The target was Phi92_gp026: MTVADKMRELAENAELNKAKESLQNIYAYIERAAKDGDREAAIYTLYPTFVKVSLDAEGFSTFIDTETSHYDENFTRIVIRW

The starting nanobody, numbered sequentially along its chain: EVQLVESGGGLVQPGGSLTLSCAASGFTISDAAMAWYRQAPGKKRELVAGITSEGHKLYMDSVKGRFTISRDNAKNSVYLQMNSLRAEDTAVYYCATKDKRRYGTFSGSRDMDLWGQGTLVTVSS

In silico complex, binder last:
Amino acid sequence: MTVADKMRELAENAELNKAKESLQNIYAYIERAAKDGDREAAIYTLYPTFVKVSLDAEGFSTFIDTETSHYDENFTRIVIRW
Amino acid sequence: EVQLVESGGGLVQPGGSLTLSCAASGFTISDAAMAWYRQAPGKKRELVAGITSEGHKLYMDSVKGRFTISRDNAKNSVYLQMNSLRAEDTAVYYCATKDKRRYGTFSGSRDMDLWGQGTLVTVSS
């Protein structure tokens, strides 16, 4: 492993940690929505692939909503159903 | 005491401009995502714009191109520049945040932990 490889790995881990924290915030929001009796929620995220893959793996149905045109500085709207 | 205080609302003609300010006290905003929400009479509180701790900006379609969100961490403040105002922009505007170290996600108003008192913007001829 080169020094450059190690620095790249550190940078990738930092981004992954941000995505994981973002996902934990999404779970908290889903829980609040579910406690209110909702069966769906919408969120805007900078980490759409990570979020969609993670939520699908936990049994949620997720839809990336391209029709709302909310993509400013790479935010993606995801509709989450359970 | 931890609080957010909005200011800058008022009465303005259609096509006019206002700058809203949100001053935070009791905590530093440098690691926090900040957002503006608004609530028109008889409607639910809705997201208007958001800004991450790293400066990524999100705008709803209804305001994109007309509103600009910004932050000044040295002044511990967030701003909303509102241009080309329309009657449908009439609402109480709220500054809000959720917990320090929020990255990359915005959602509906129940996601936020701390709210200001709101500032009224009226767009009327």

All structures and changes in binding described here were computed rather than measured.

## Step 1: G104Q+S107R

Both swaps fell in the binder's CDR3, where G104 made a backbone hydrogen bond with target L46 and S107 lay against target Y29 and I43. Predicted binding was far weaker, so the starting design remained the parent sequence. The variant could not be placed reliably. Two much longer side chains may have crowded a loop that ran close to the target.

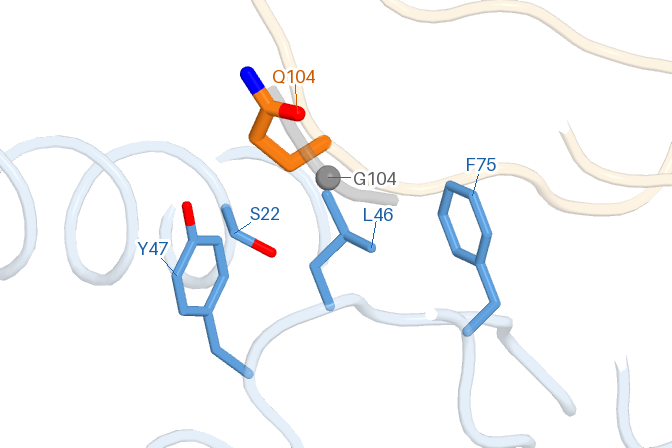
G104Q is shown with target S22, L46, Y47 and F75, with the old side chain gray, the new one orange and target residues blue. Only one of the repeated predictions is pictured each time, with dashes for its possible hydrogen bonds; the text follows the consensus of the predictions, so the two can differ.

## Step 2: E54D+H56K

In CDR2, E54 formed a salt bridge with target K18, and H56 rested on target L46 and F75. Predicted affinity was essentially unchanged, and neither swap was kept. The shorter D54 had no stable partner and K56 retained only L46, while binder Y103 gained contact with target L46 and Y47, perhaps offsetting those losses.

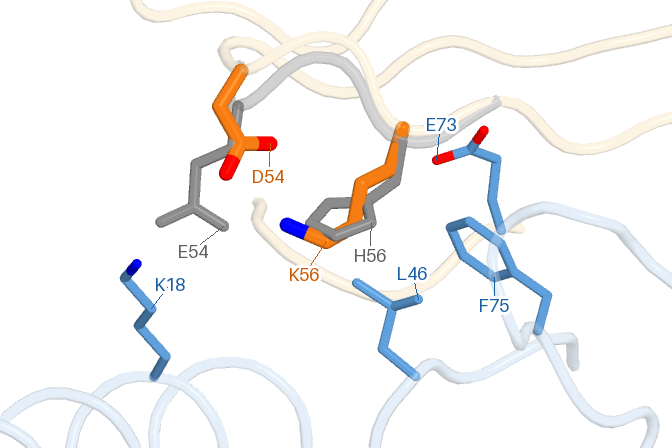
E54D and H56K are shown with target K18, L46, E73 and F75.

## Step 3: G104S+R110L

Binder G104 bonded to the backbone of target L46. Further along CDR3, R110 lay across target Y29, R32 and A33, made a backbone hydrogen bond with R32, and formed salt bridges with D36 and D38. Predicted affinity decreased sharply. No dependable pose emerged, but leucine cannot pair with aspartates, so the lost charge plausibly contributed.

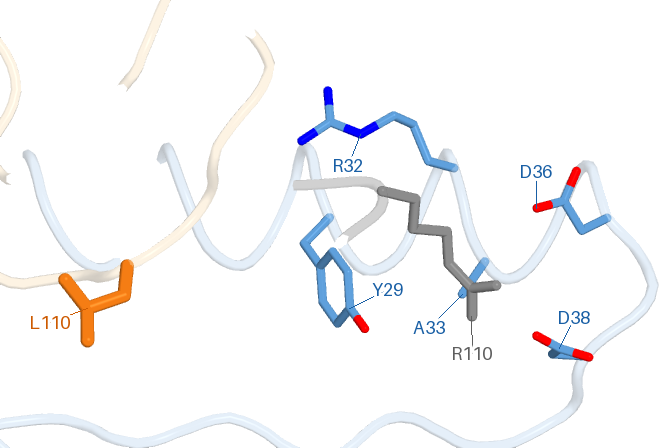
R110L is overlaid on the parent's pose beside target Y29, R32, A33, D36 and D38.

## Step 4: H56R+R110N

This step replaced H56, the neighbor of target L46 and F75, and R110, the partner of target D36 and D38. Predicted binding was weaker. R56 touched target L46 and E73, while N110 only grazed target Y29 and R32. The missing salt bridges were a likely cause, since asparagine is short and neutral, although position 56 also lost its aromatic contact.

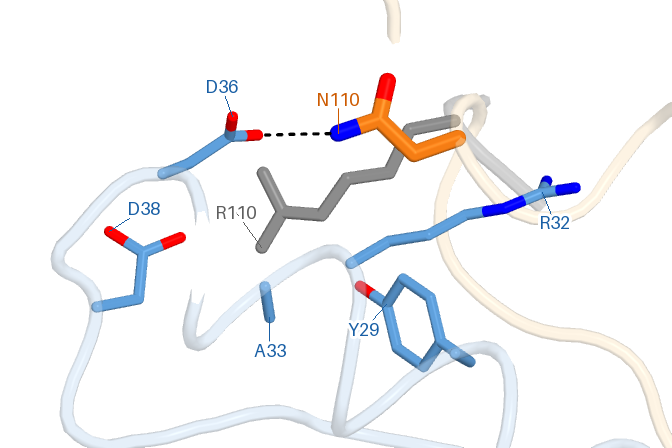
R110N is shown with target Y29, R32, A33, D36 and D38.

## Step 5: H56N+R110W

The same positions changed again: H56, beside target L46 and F75, became asparagine, and the salt-bridging R110 became tryptophan. The result was a large decrease in predicted affinity. The binder's placement was uncertain, but aromatic bulk was probably a poor substitute for positive charge next to the target's aspartates.

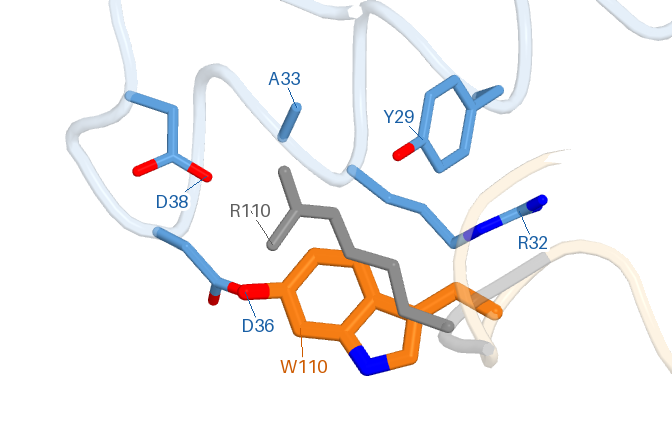
R110W is shown with target Y29, R32, A33, D36 and D38.

## Step 6: K57T+Y103R

K57 in CDR2 touched target E73, and Y103 in CDR3 leaned on the target helix at K18 and E21. Predicted binding was weaker than for the parent sequence. Without a trustworthy pose, the contacts offered no explanation, and neither swap could be singled out.

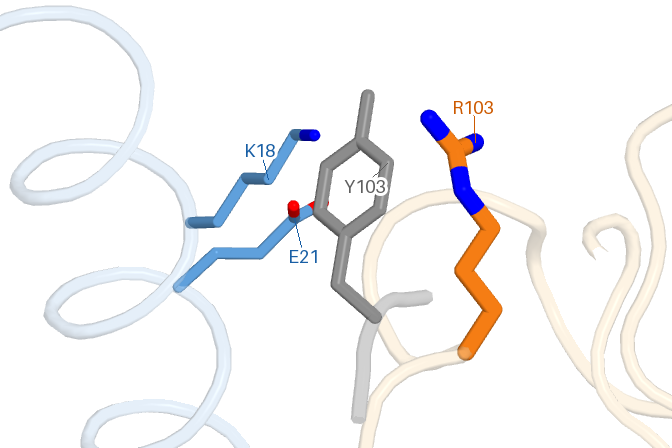
Y103R is shown with target K18 and E21.

## Step 7: Y103R+F106Y

Y103, against target K18 and E21, was swapped together with F106, a CDR3 residue that paired its backbone with target strand residue Y44 and packed against F75. Predicted affinity decreased greatly, and the complex was not modelled with confidence. The drop exceeded that of step 6, which shared Y103R, suggesting that an added hydroxyl was unwelcome near target F75.

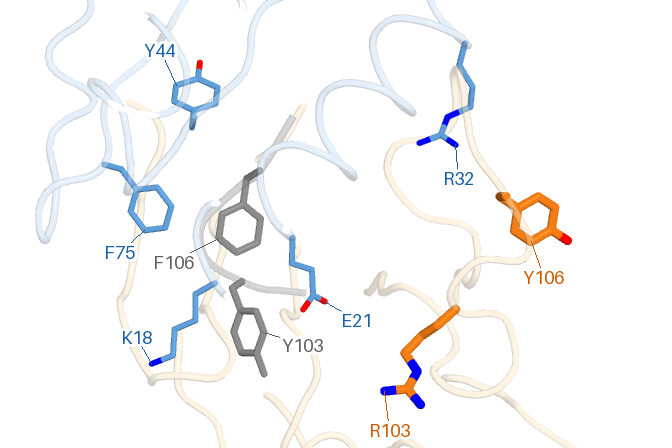
Y103R and F106Y are overlaid on the parent's pose with target K18, E21, Y44 and F75.

## Step 8: F106R+S107Y

These CDR3 neighbors met the target side by side, F106 at Y44 and F75, and S107 at Y29 and I43. Predicted binding became much weaker. No reliable arrangement was found. A charge in an aromatic environment, a large ring in place of a small serine, or both may have disturbed the backbone pairing with target Y44.

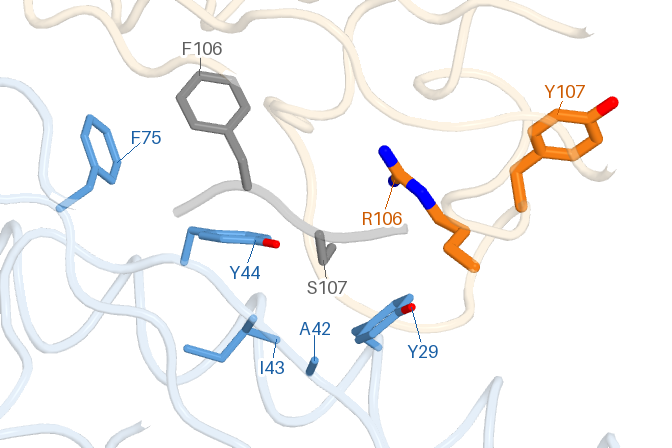
F106R and S107Y are overlaid on the parent's pose with target Y29, I43, Y44 and F75.

## Step 9: K57N+G104L

In the parent sequence, K57 contacted target E73 and G104 bonded to the backbone of target L46. With these swaps, predicted affinity decreased. N57 only brushed target F75. L104 packed against target K18, L46 and Y47 but lacked the backbone bond, while binder T105 gained target I43 and binder Y103 lost target K18. The added nonpolar contact apparently did not repay what was lost.

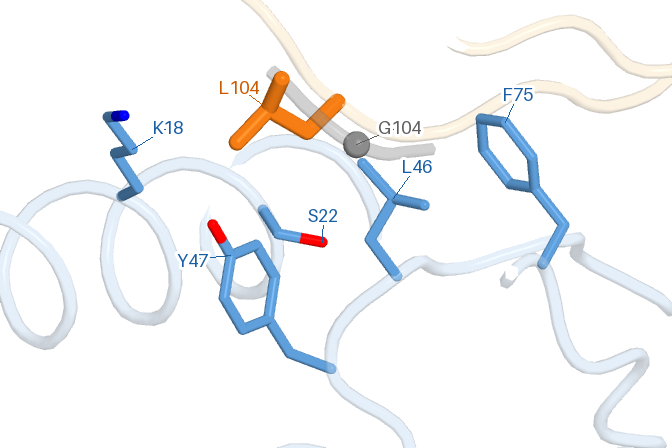
G104L is shown with target K18, S22, L46, Y47 and F75.

## Step 10: H56K+Y103R

Basic residues replaced H56, which sat on target L46 and F75, and Y103, which sat on target K18 and E21. The pair gave weaker predicted binding. K56 kept L46, R103 merely skimmed the target helix, and binder E54 lost its salt bridge to target K18. Because H56K had been tolerated in step 2, Y103R was the likelier cause, perhaps by putting positive charge near that lysine.

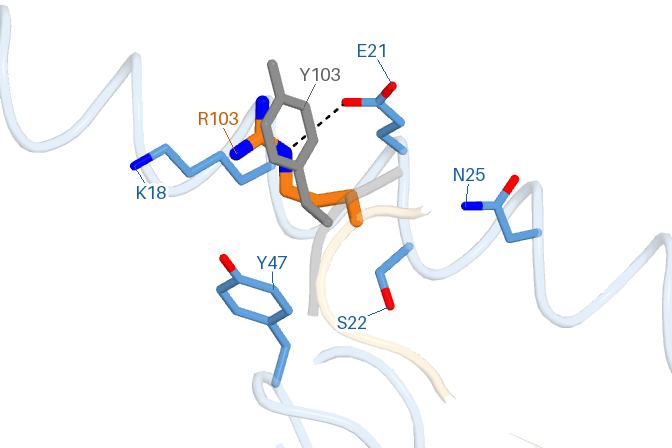
Y103R is shown with target K18, E21, S22, N25 and Y47.

## Step 11: G104N+T105R

G104 held the backbone of target L46, while its CDR3 neighbor T105 hydrogen-bonded to target S22 and touched I26. Predicted affinity decreased steeply. The new contacts could not be read with confidence, but a long, charged arginine may have fitted poorly against the helix near target I26.

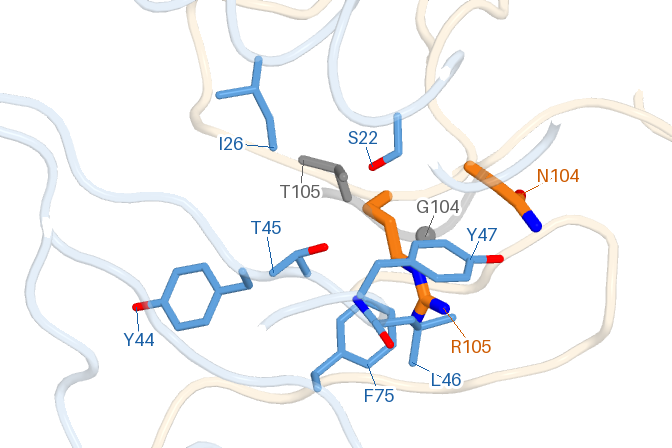
G104N and T105R are overlaid on the parent's pose with target S22, I26, T45 and L46.

## Step 12: H56T+R110M

Threonine replaced H56 at target L46 and F75, and methionine replaced R110 at target D36 and D38. Predicted binding was weaker, with no well-defined pose. Methionine offers much of arginine's length without its charge, which again pointed to the salt bridges, although R110 was never changed alone.

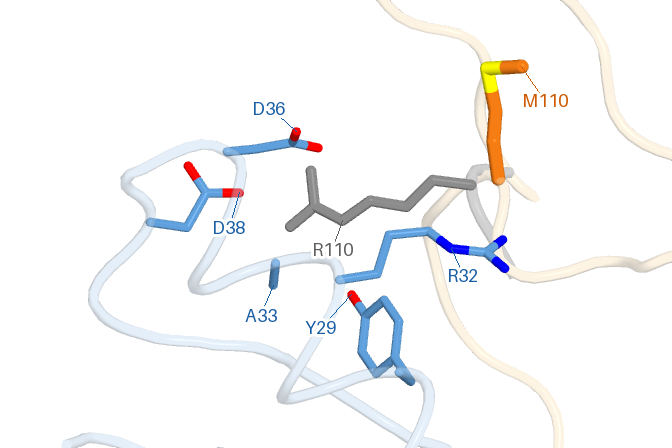
R110M is shown with target Y29, R32, A33, D36 and D38.

## Step 13: R102N+S107G

Within CDR3, R102 rested on target N25, and S107 on target Y29 and I43. Predicted binding was stronger, and this variant became the parent sequence.

Both new residues made only light contact, N102 with target S22 and N25, and G107 with target Y29, A42 and I43. Binder R101 gained a backbone hydrogen bond with target N25, while binder T105 lost its bond to target S22. Smaller residues may have let the loop settle more comfortably, though neither swap could be credited alone.

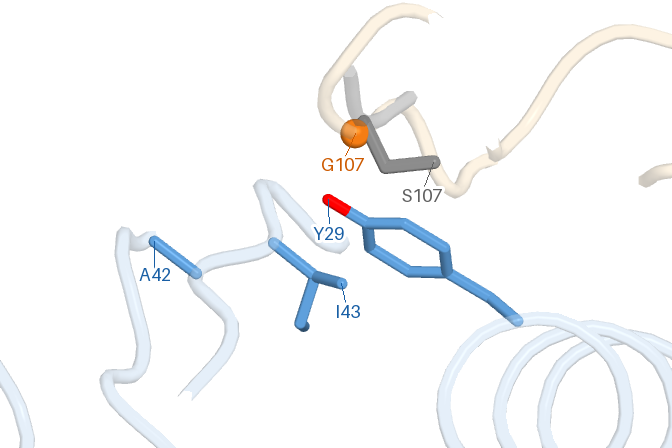
S107G is shown with target Y29, A42 and I43.

## Step 14: G104D+T105I

In the new parent sequence, G104 still bonded to the backbone of target L46, and T105 touched target I26 and hydrogen-bonded to T45. Predicted affinity increased, and both swaps were carried forward.

D104 traded the backbone bond for hydrogen bonds to target S22 and N25, and I105 packed against target N25, I26 and Y29. Binder Y103 shifted from target K18 to N25. A polar anchor beside a larger hydrophobic side chain probably suited this helix face. Together they seemed to outweigh several costs: binder L58 lost target H70, binder R101 lost its bond to target N25, and binder K98 came near the like charge of target R32.

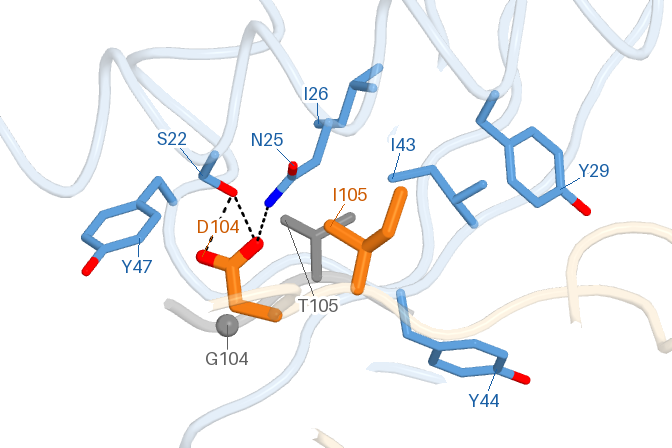
G104D and T105I are shown with target S22, N25, I26 and Y29.

## Step 15: Y103I+D104S

Binder Y103 now lay on target N25, and D104 hydrogen-bonded to target S22 and N25. Swapping both made predicted binding far weaker. I103 scarcely reached N25. S104 kept the S22 bond, recovered the backbone bond to target L46 and touched Y47, but no longer held N25. Binder I105 lost target Y29 and gained T45. A looser grip on the helix was the likely cost, despite renewed packing of binder R110 on target Y29 and R32.

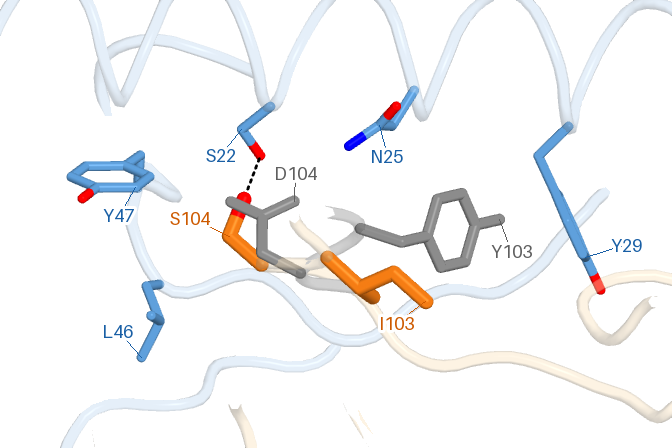
Y103I and D104S are shown with target S22, N25, Y29, L46 and Y47.

## Step 16: E54Q+L58R

In CDR2, E54 paired with target K18, and L58 lay against the rings of target Y44 and F75. A large decrease in predicted affinity followed, and the model gave no convincing placement. Neutralizing a salt bridge and pushing a charge into a hydrophobic patch could each have contributed.

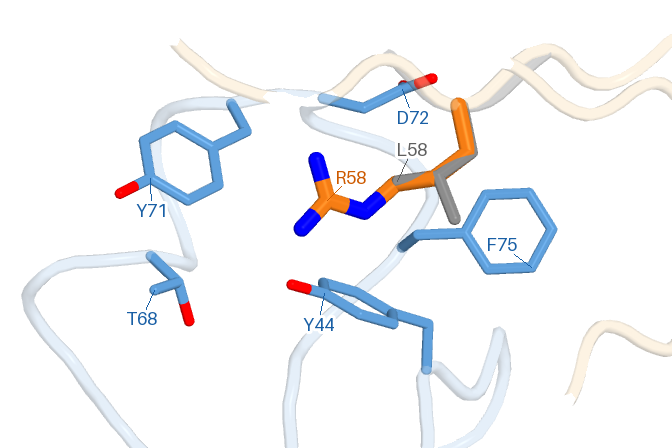
L58R is overlaid on the parent's pose with target Y44, T68, Y71, D72 and F75.

## Step 17: H56V+D104F

Binder H56 touched target L46 and F75, while D104 bonded to target S22 and N25. Predicted binding was much weaker, and the parent sequence stood. V56 kept only F75, and F104 lay against target K18 and E21. As in step 15, binder I105 lost target Y29 while binder R110 packed on Y29 and R32. Phenylalanine cannot supply aspartate's hydrogen bonds, which may have helped seat the loop.

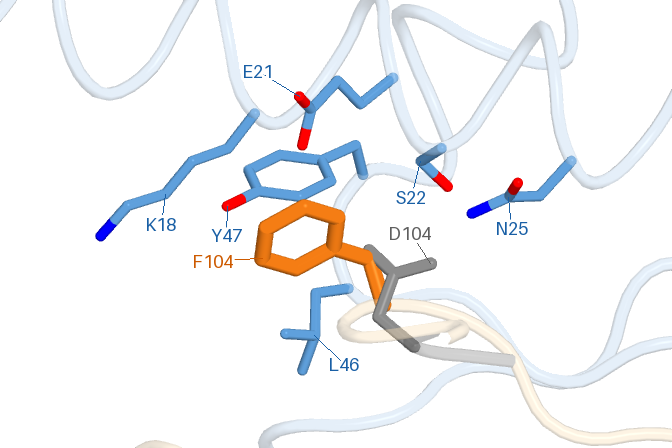
D104F is shown with target K18, E21, S22, N25, L46 and Y47.

## The resulting design

The best design came from step 14 and carried R102N+G104D+T105I+S107G: EVQLVESGGGLVQPGGSLTLSCAASGFTISDAAMAWYRQAPGKKRELVAGITSEGHKLYMDSVKGRFTISRDNAKNSVYLQMNSLRAEDTAVYYCATKDKRNYDIFGGSRDMDLWGQGTLVTVSS

Its predicted binding was far stronger than that of the starting nanobody, and its interface was modelled with moderate confidence.

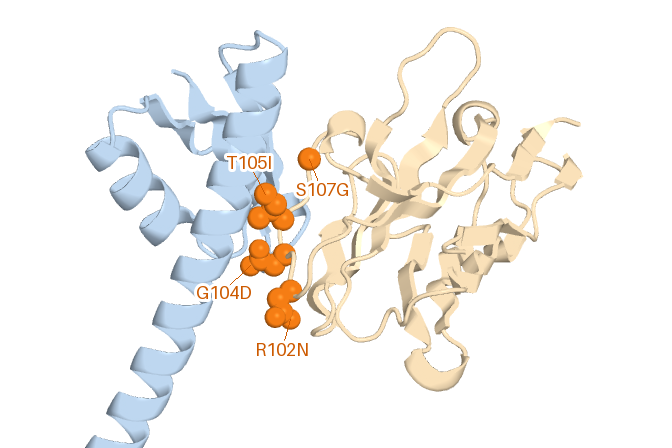
The whole final complex is shown with the target pale blue, the binder pale orange and the side chains that differ from the start as orange spheres.

## What the target wanted

Swaps always came in pairs, so preferences at single positions remained inferences. Along the target helix, the predictions favored aspartate at binder position 104 to hydrogen-bond with target S22 and N25, and isoleucine at 105 to cover target I26 and Y29. They also favored keeping Y103, with the smaller asparagine and glycine at 102 and 107.

Elsewhere in CDR3, the favored design retained F106, pairing with the backbone of target Y44 and packing on F75, and a positive R110 facing target D36 and D38. In CDR2, it kept hydrophobic L58 on target Y44 and F75, and H56 on target L46 and F75. The salt bridge from E54 to target K18 looked less essential, since one variant lost it with little change in predicted affinity.

The predictions disfavored variants with neutral residues at binder position 110, arginine at 58, 103, 105 or 106, bulky residues at 107, or large nonpolar ones at 104. Overall, they favored a CDR3 lying close along the target helix, with polar groups meeting polar partners and no new charge on the hydrophobic patches.